Nanobody recognition of a Paenibacillus carrier domain

The target was a carrier domain-containing protein from Paenibacillus, possibly represented by a single domain. Its site was largely helical, with flanking loops and a mix of hydrophobic and charged side chains. The binder was a nanobody, numbered here sequentially along its chain. Nothing was tested at the bench: all structures and binding effects were computed.

Target sequence: MTILERIRINLEENGIEISEDGSLVNVDSMSFISSIVCIEQEFEIEFPDGYLLIEEMSNIESLNYIVTQIISDQFCD

Starting nanobody: QVQLQESGGGVVGPGGSLRLACAFSGRTSDIKSIAWFRQTPGEERDFVAAIRMRDGTASYGDFVEGRFTITRDNAKNTVNLQMNFLKPEDTADYYCAALVIDSGGRRHNYWGQGTQVTVSS

Structure prediction before any mutation:
Amino acid sequence: MTILERIRINLEENGIEISEDGSLVNVDSMSFISSIVCIEQEFEIEFPDGYLLIEEMSNIESLNYIVTQIISDQFCD
Amino acid sequence: QVQLQESGGGVVGPGGSLRLACAFSGRTSDIKSIAWFRQTPGEERDFVAAIRMRDGTASYGDFVEGRFTITRDNAKNTVNLQMNFLKPEDTADYYCAALVIDSGGRRHNYWGQGTQVTVSS
Repeated sequence: MTILERIRINLEENGIEISEDGSLVNVDSMSFISSIVCIEQEFEIEFPDGYLLIEEMSNIESLNYIVTQIISDQFCD
Repeated sequence: QVQLQESGGGVVGPGGSLRLACAFSGRTSDIKSIAWFRQTPGEERDFVAAIRMRDGTASYGDFVEGRFTITRDNAKNTVNLQMNFLKPEDTADYYCAALVIDSGGRRHNYWGQGTQVTVSS
């Protein structure tokens, strides 16, 4: 299962809808924060404080890119 | 100290298969994850796949498109990358890397020397 597919499942399980262009729909602060916590647990990562802004992470493609970079960065000094 | 050694690279035709192995040794009890990266000359390394050692959970880069499988072989102390339906674009040096968290919580990274995969068109 790809990182994107796992992210999609987490978002949908937290009640977030994803439009055809990848935009997150019907997002409130509680559903977003719950989704972020679940993604952090799923991938065993920590989002840097600067990535917790709803607007910057309002698209599944952007979120996938960020998660992939965090995972990759774990292996780099 | 953790040491990593890749093997299994080679030359195949398009649509072919290869199985890479990453043998790990040393203080292996602290390894949290092992990952594969690839690099073509003049480009940055691309994330291919990672496996979490605790429970075997796998993560894949988007370009993998279901063609590669990362697995752990506990008996051999290896992490393997099964690569199917290979394309010329998969031609690269493939590296394994280990993420180690020591008993004090400090992060350490170890890298193998790489193994070349060439997919001839």

In the starting model, framework and CDR side chains surrounded target Phe75, while CDR2 reached target Arg6 and Glu44. Each candidate introduced mutations into the working design, the best binder so far, and was compared with it.

1. The first candidate had glutamate in place of Arg52 (CDR2), which formed a salt bridge with target Glu44, and tyrosine in place of Arg107 (CDR3), which hydrogen-bonded to the target's Cys76 backbone. The predicted interaction was weaker, and both were dropped. No reliable pose emerged. Glu52 may have repelled Glu44, although the mutations were not separated.

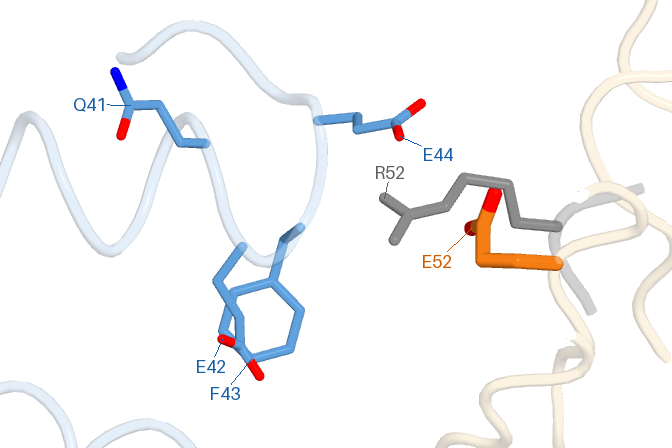
Glutamate in place of Arg52 near target Glu42, Phe43 and Glu44, with the old side chain gray, the new one orange and target residues blue. Each close-up shows one of several predicted models, with close polar atoms joined by dashes; the text follows the consensus of the predictions, so the two can differ.

2. In CDR3, proline went in place of Ala98, which grazed target Phe75, and leucine in place of Asn109, which lay against that ring and hydrogen-bonded to target Asp77. Predicted binding was severely impaired, and the pair was discarded. The complex could not be modelled confidently. Proline may have distorted the loop's base, or leucine may have fitted poorly.

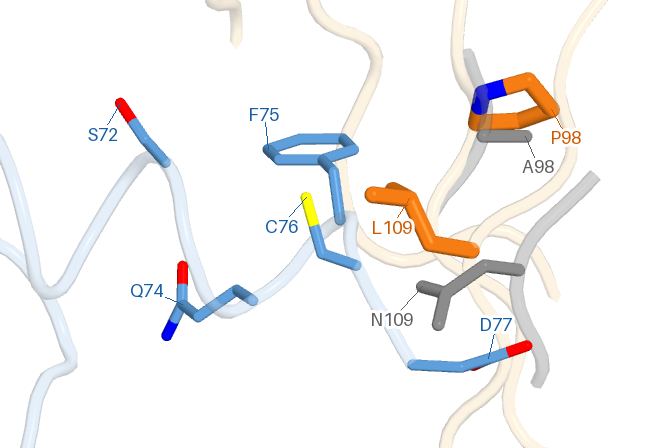
Leucine in place of Asn109 and proline in place of Ala98, overlaid on the earlier pose by target Phe75 and Asp77.

3. Tyrosine in place of Arg52 revisited the partner of target Glu44. The binder was expected to grip about as tightly, so arginine stayed. Tyr52 rested on target Phe43 and hydrogen-bonded to its backbone, while the pose shifted and hydrogen bonds to target Arg6 disappeared. New contacts apparently offset those lost.

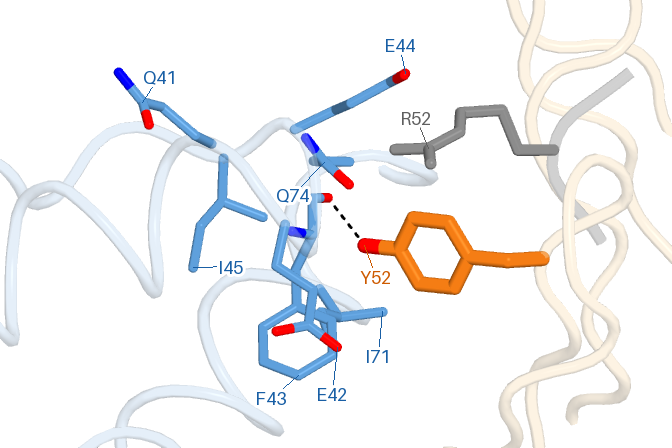
Tyrosine in place of Arg52 beside target Phe43 and Glu44.

4. Aspartate in place of Asn109 altered the contact with target Phe75 and Asp77. This binder was predicted to stick far worse and was rejected. No dependable pose was found. Although the two side chains are similar in shape, the new negative charge probably repelled Asp77 and was costly to bury against an aromatic ring.

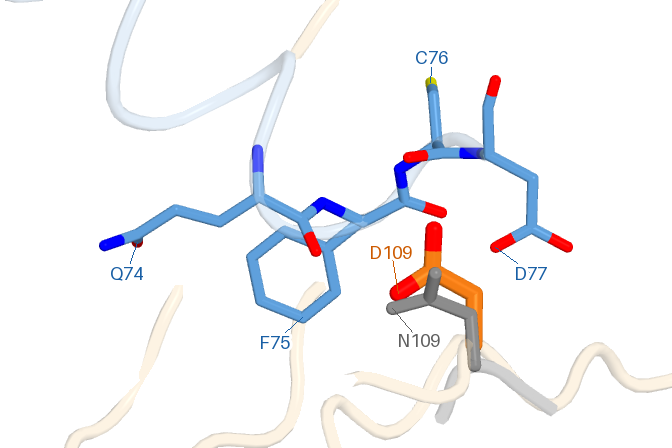
Aspartate in place of Asn109, overlaid on the earlier pose near target Phe75 and Asp77.

5. This candidate had methionine in place of Ser59 (CDR2), which hydrogen-bonded to target Arg6, and histidine in place of Asn109, beside target Phe75 and Asp77. It bound about as well in the model and was not kept. Met59 met target Phe43, while His109 lay along target Phe75 to Asp77, making backbone hydrogen bonds. These gains may merely have balanced the lost bond to Arg6.

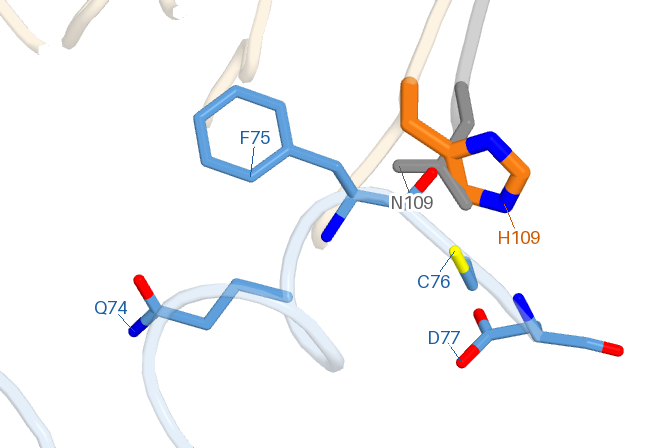
Histidine in place of Asn109 alongside target Phe75, Cys76 and Asp77.

6. Asparagine went in place of Ser33 (CDR1), which touched target Phe75, and serine in place of Arg54 (CDR2), which formed a salt bridge with target Glu44. The prediction looked like a large step backward, and neither was retained. Without a trustworthy pose, the cause could not be assigned.

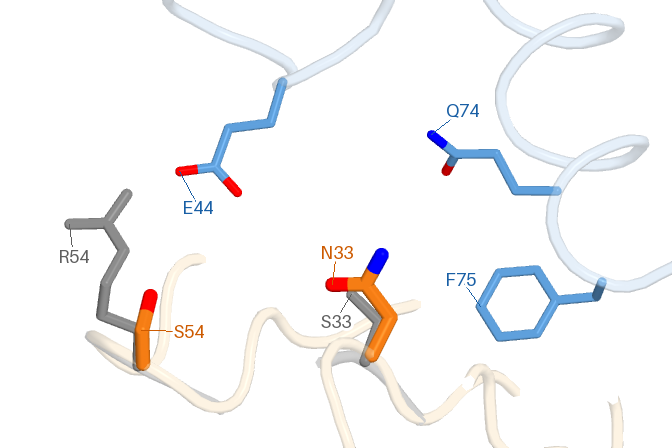
Asparagine in place of Ser33 and serine in place of Arg54, overlaid on the earlier pose near target Glu44 and Phe75.

7. Aspartate in place of Ser33, against target Phe75, was paired with serine in place of Asp55 (CDR2), which had no lasting target contact. The computed interaction was neither stronger nor weaker, and the working design stood. Asp33 still touched Phe75 and Ser55 stayed free, suggesting that position 33 could tolerate a small charged group.

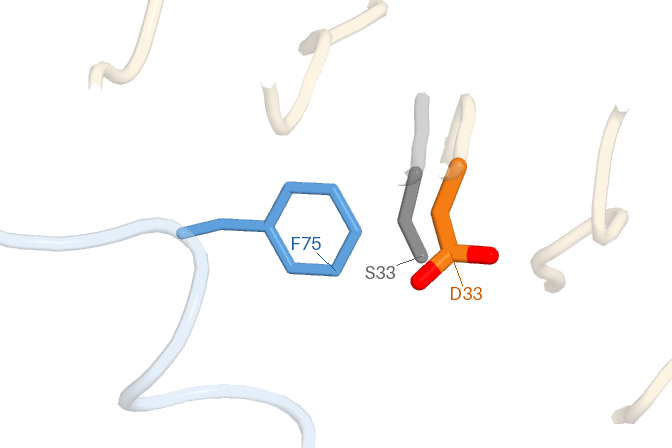
Aspartate in place of Ser33 next to target Phe75.

8. Tryptophan went in place of Ala35 (CDR1), whose methyl group met target Phe75. Predicted binding was greatly impaired, so alanine remained. No convincing complex formed. The bulky indole probably occupied the space that Phe75 needed.

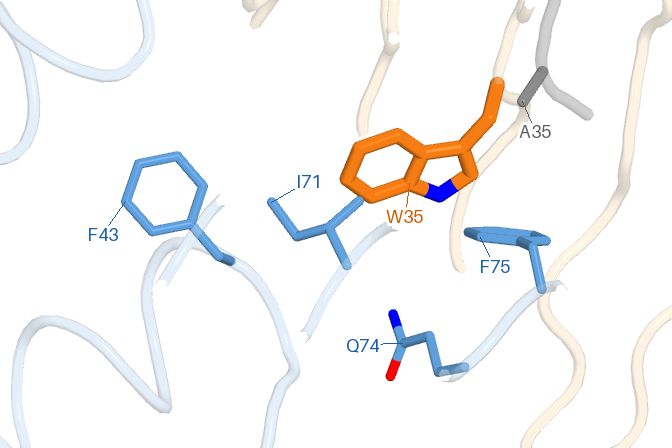
Tryptophan in place of Ala35 near target Ile71 and Phe75.

9. Leucine in place of Ala35, against target Phe75, came with glutamine in place of Arg107, which bonded to the target's Cys76 backbone. The binder was expected to grip far more loosely and was set aside. Its pose was uncertain. Crowding at position 35 would fit the tryptophan result, though losing Arg107 may have contributed.

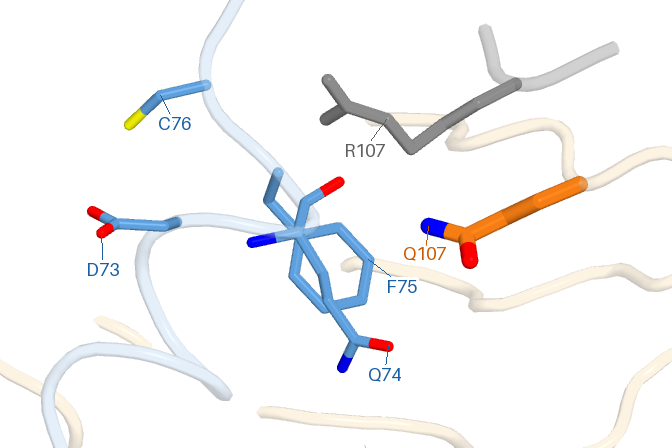
Glutamine in place of Arg107 near target Gln74, Phe75 and Cys76.

10. In CDR2, serine went in place of Arg54, a partner of target Glu44, and aspartate in place of Gly56, which made no persistent contact. The binder was predicted to stick equally well and was not adopted. Neither new residue engaged the target steadily. The salt bridge thus seemed dispensable, which cast suspicion on Asn33 in candidate 6.

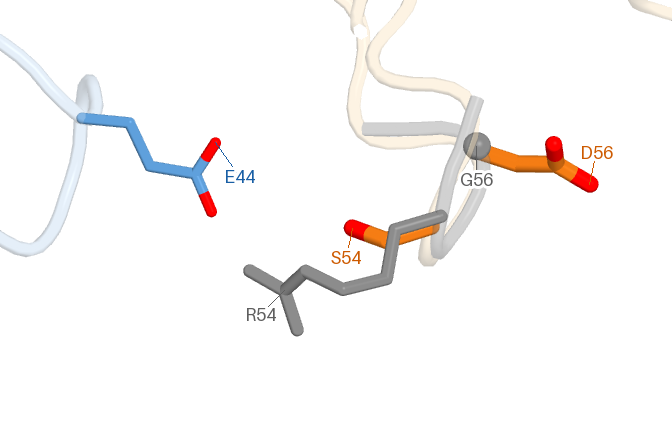
Serine in place of Arg54 and aspartate in place of Gly56 near target Glu44.

11. This candidate carried isoleucine in place of Thr57 (CDR2), which brushed target Arg6, and valine in place of Asn109, which contacted target Phe75 and Asp77. It bound better in the model and became the working design. Ile57 settled against target Ile3 and Arg6, while Val109 kept Phe75 but gave up the hydrogen bond. The pose shifted, and binder Arg52 switched from target Glu44 to Glu42. Snug hydrophobic packing probably helped, though neither mutation could be credited alone.

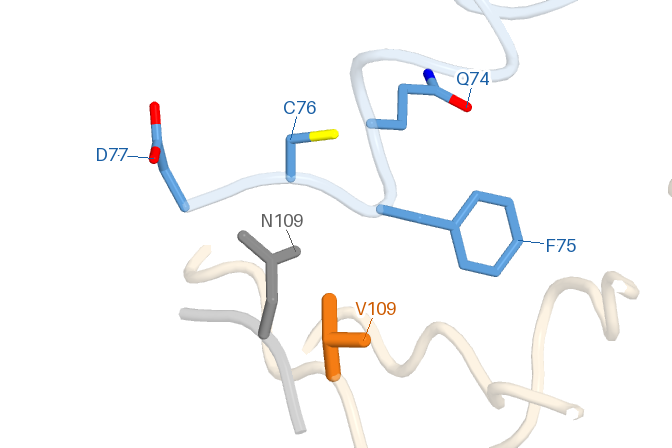
Valine in place of Asn109 beside target Phe75 and Asp77.

12. Isoleucine went in place of Arg54, now only skimming target Glu42 and Glu44, and arginine in place of Ile57, which lay on target Ile3 and Arg6. The prediction looked like a major setback, and both were dropped. No credible pose remained. Arg57 plausibly disrupted the hydrophobic contact and repelled Arg6, though Ile54 may have shared the blame.

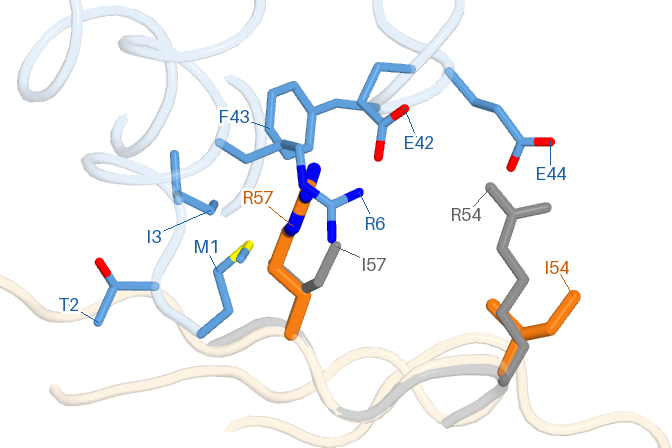
Arginine in place of Ile57 and isoleucine in place of Arg54, overlaid on the earlier pose near target Ile3, Arg6 and Glu42.

13. Leucine in place of Ser33, now only grazing target Phe75, accompanied lysine in place of Arg54, at the edge of target Glu42 and Glu44. The predicted interaction was much weaker, and the pair was discarded. No secure pose was obtained, and the slight original contacts did not explain the loss.

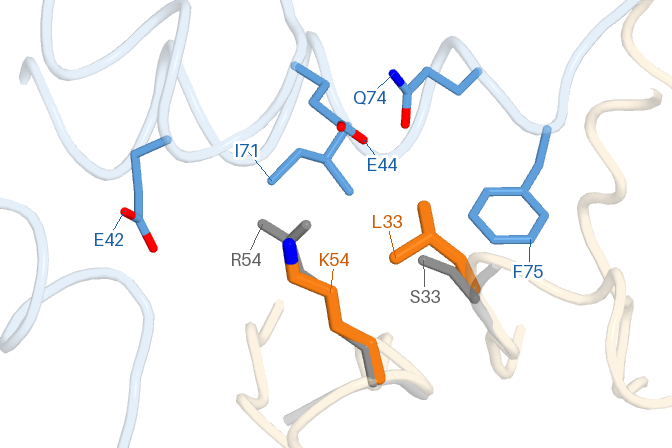
Leucine in place of Ser33 and lysine in place of Arg54, overlaid on the earlier pose near target Glu42, Glu44 and Phe75.

14. Tryptophan went in place of Ile57, against target Ile3 and Arg6, and methionine in place of Ala58 (CDR2), whose backbone hydrogen-bonded to those of target Met1 and Ile3. Predicted binding was preserved, and the working design stood. Trp57 left Ile3 and covered target Arg6, Glu42 and Phe43, while Met58 kept the backbone bonds and touched Met1. The extra bulk apparently exchanged contacts without net benefit.

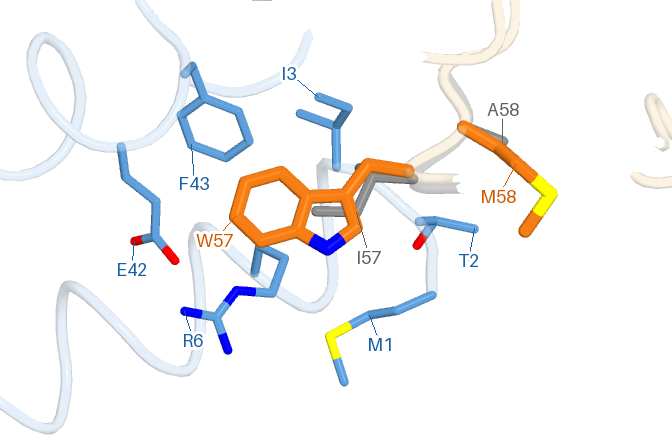
Tryptophan in place of Ile57 and methionine in place of Ala58 near target Met1, Ile3, Arg6 and Phe43.

15. Serine went in place of Arg106 (CDR3), which had no stable contact with the target. The expected grip was about as tight, and arginine stayed. Ser106 also remained clear, so the position probably lay outside the interface.

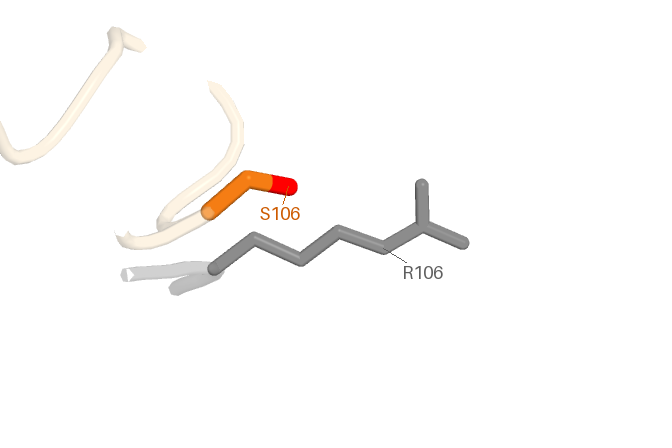
Serine in place of Arg106, with no target residue close enough to be drawn.

16. This candidate had arginine in place of Lys32 (CDR1) and methionine in place of Arg52, which formed salt bridges with target Glu44 and Glu42, respectively. It was predicted to stick equally well and was not kept. Arg32 maintained its bridge, and Met52 lay against target Phe43 and Glu44. As with tyrosine, packing seemed able to substitute for charge at position 52.

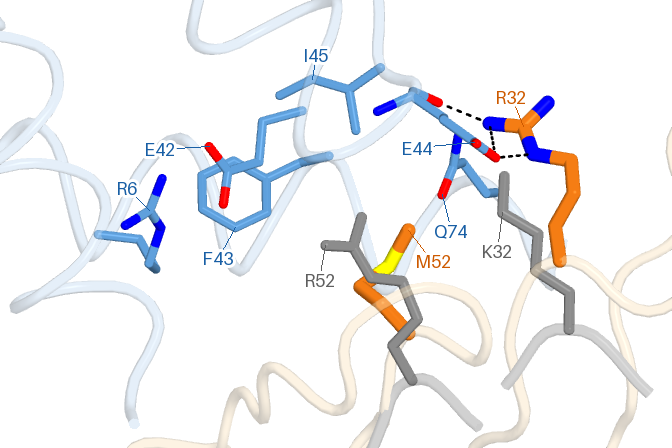
Methionine in place of Arg52 and arginine in place of Lys32 near target Glu42, Phe43 and Glu44.

17. Tryptophan went in place of Ser33, which lightly touched target Phe75. The variant bound better in the model and became the working design. Trp33 spanned target Ile3, Ile71 and Phe75, and binder Arg54 gained a salt bridge with target Glu42. The broad, flat indole probably covered this hydrophobic patch in a way that branched leucine could not, although leucine was never tried alone.

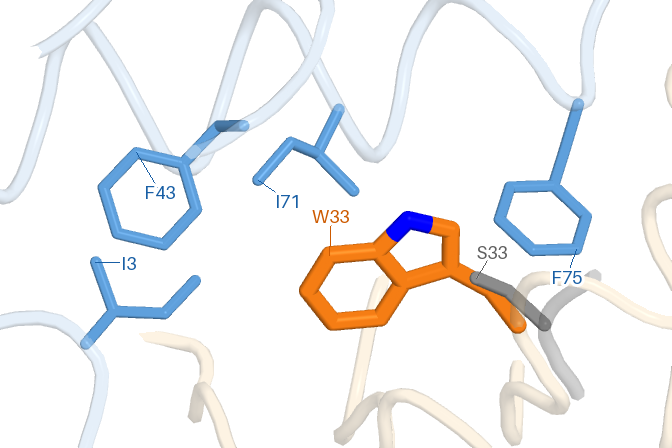
Tryptophan in place of Ser33 among target Ile3, Ile71 and Phe75.

18. Serine went in place of Gly56, which brushed target Met1, and glycine in place of Ser59, which touched target Ile3 and hydrogen-bonded to target Thr68. The prediction looked like an improvement, and both were carried forward. Ser56 still only brushed Met1, while Gly59 lost the hydrogen bond and most contact with Ile3. The contacts did not explain the gain.

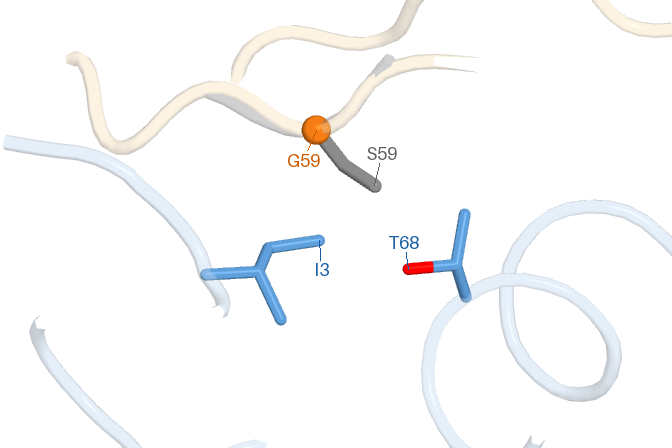
Glycine in place of Ser59 near target Ile3 and Thr68.

19. Threonine went in place of Ala58, whose backbone paired with target Met1 and Ile3. The predicted interaction was neither stronger nor weaker, so alanine stayed. Thr58 kept the same hydrogen bonds, as Met58 had, suggesting that the main chain mattered more than the side chain.

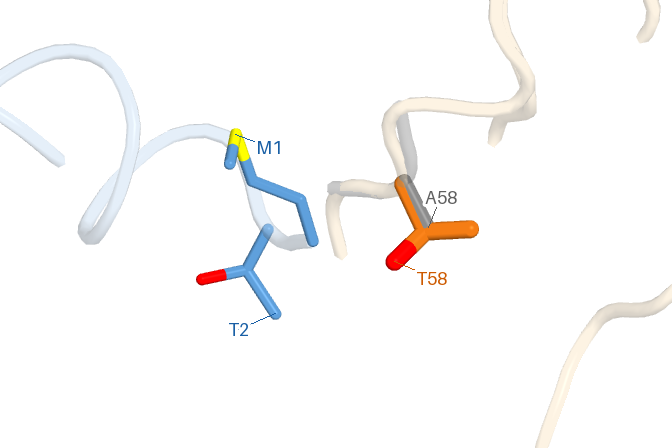
Threonine in place of Ala58 beside target Met1 and Thr2.

The best design overall was candidate 18, which had acquired Trp33, Ser56, Ile57, Gly59 and Val109. It was predicted to bind far better than the starting nanobody, with a confidently modelled interface.

Final nanobody: QVQLQESGGGVVGPGGSLRLACAFSGRTSDIKWIAWFRQTPGEERDFVAAIRMRDSIAGYGDFVEGRFTITRDNAKNTVNLQMNFLKPEDTADYYCAALVIDSGGRRHVYWGQGTQVTVSS

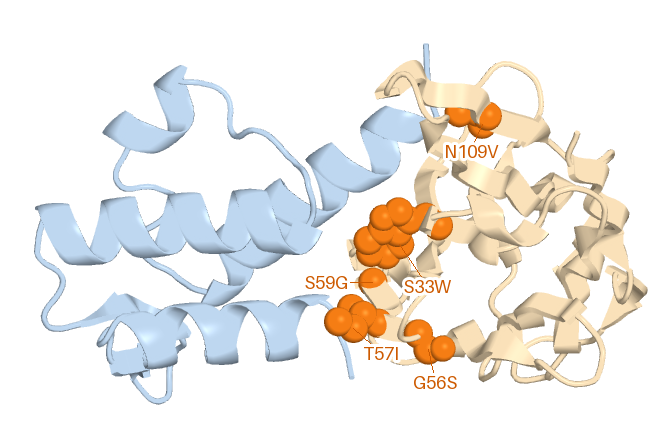
The whole final complex, with the target pale blue, the binder pale orange and side chains that differ from the start as orange spheres.

The predictions favored a hydrophobic enclosure for target Phe75, built from binder Trp33, Ala35, Phe37, Ala97, Leu99, Val109 and Trp111. Size needs differed within it: a broad aromatic at 33, reaching target Ile3 and Ile71, a small residue at 35, and a compact, uncharged one at 109. Nearby, binder Phe47 rested on target Thr68 and Ser72.

At the target's N-terminus, the models favored a hydrophobic side chain at binder position 57 and backbone pairing through 58, with Ser56 and Gly59 helping as a pair. Binder Arg52, Arg54 and Arg107 met target Glu42 and Asp77, though the charges at 52 and 54 appeared replaceable. The predictions argued most clearly against bulk at 35 and negative charge at 109. Paired mutations also counselled caution over glutamate at 52, arginine at 57, proline at 98, leucine at 109, asparagine or leucine at 33, and removing Arg107.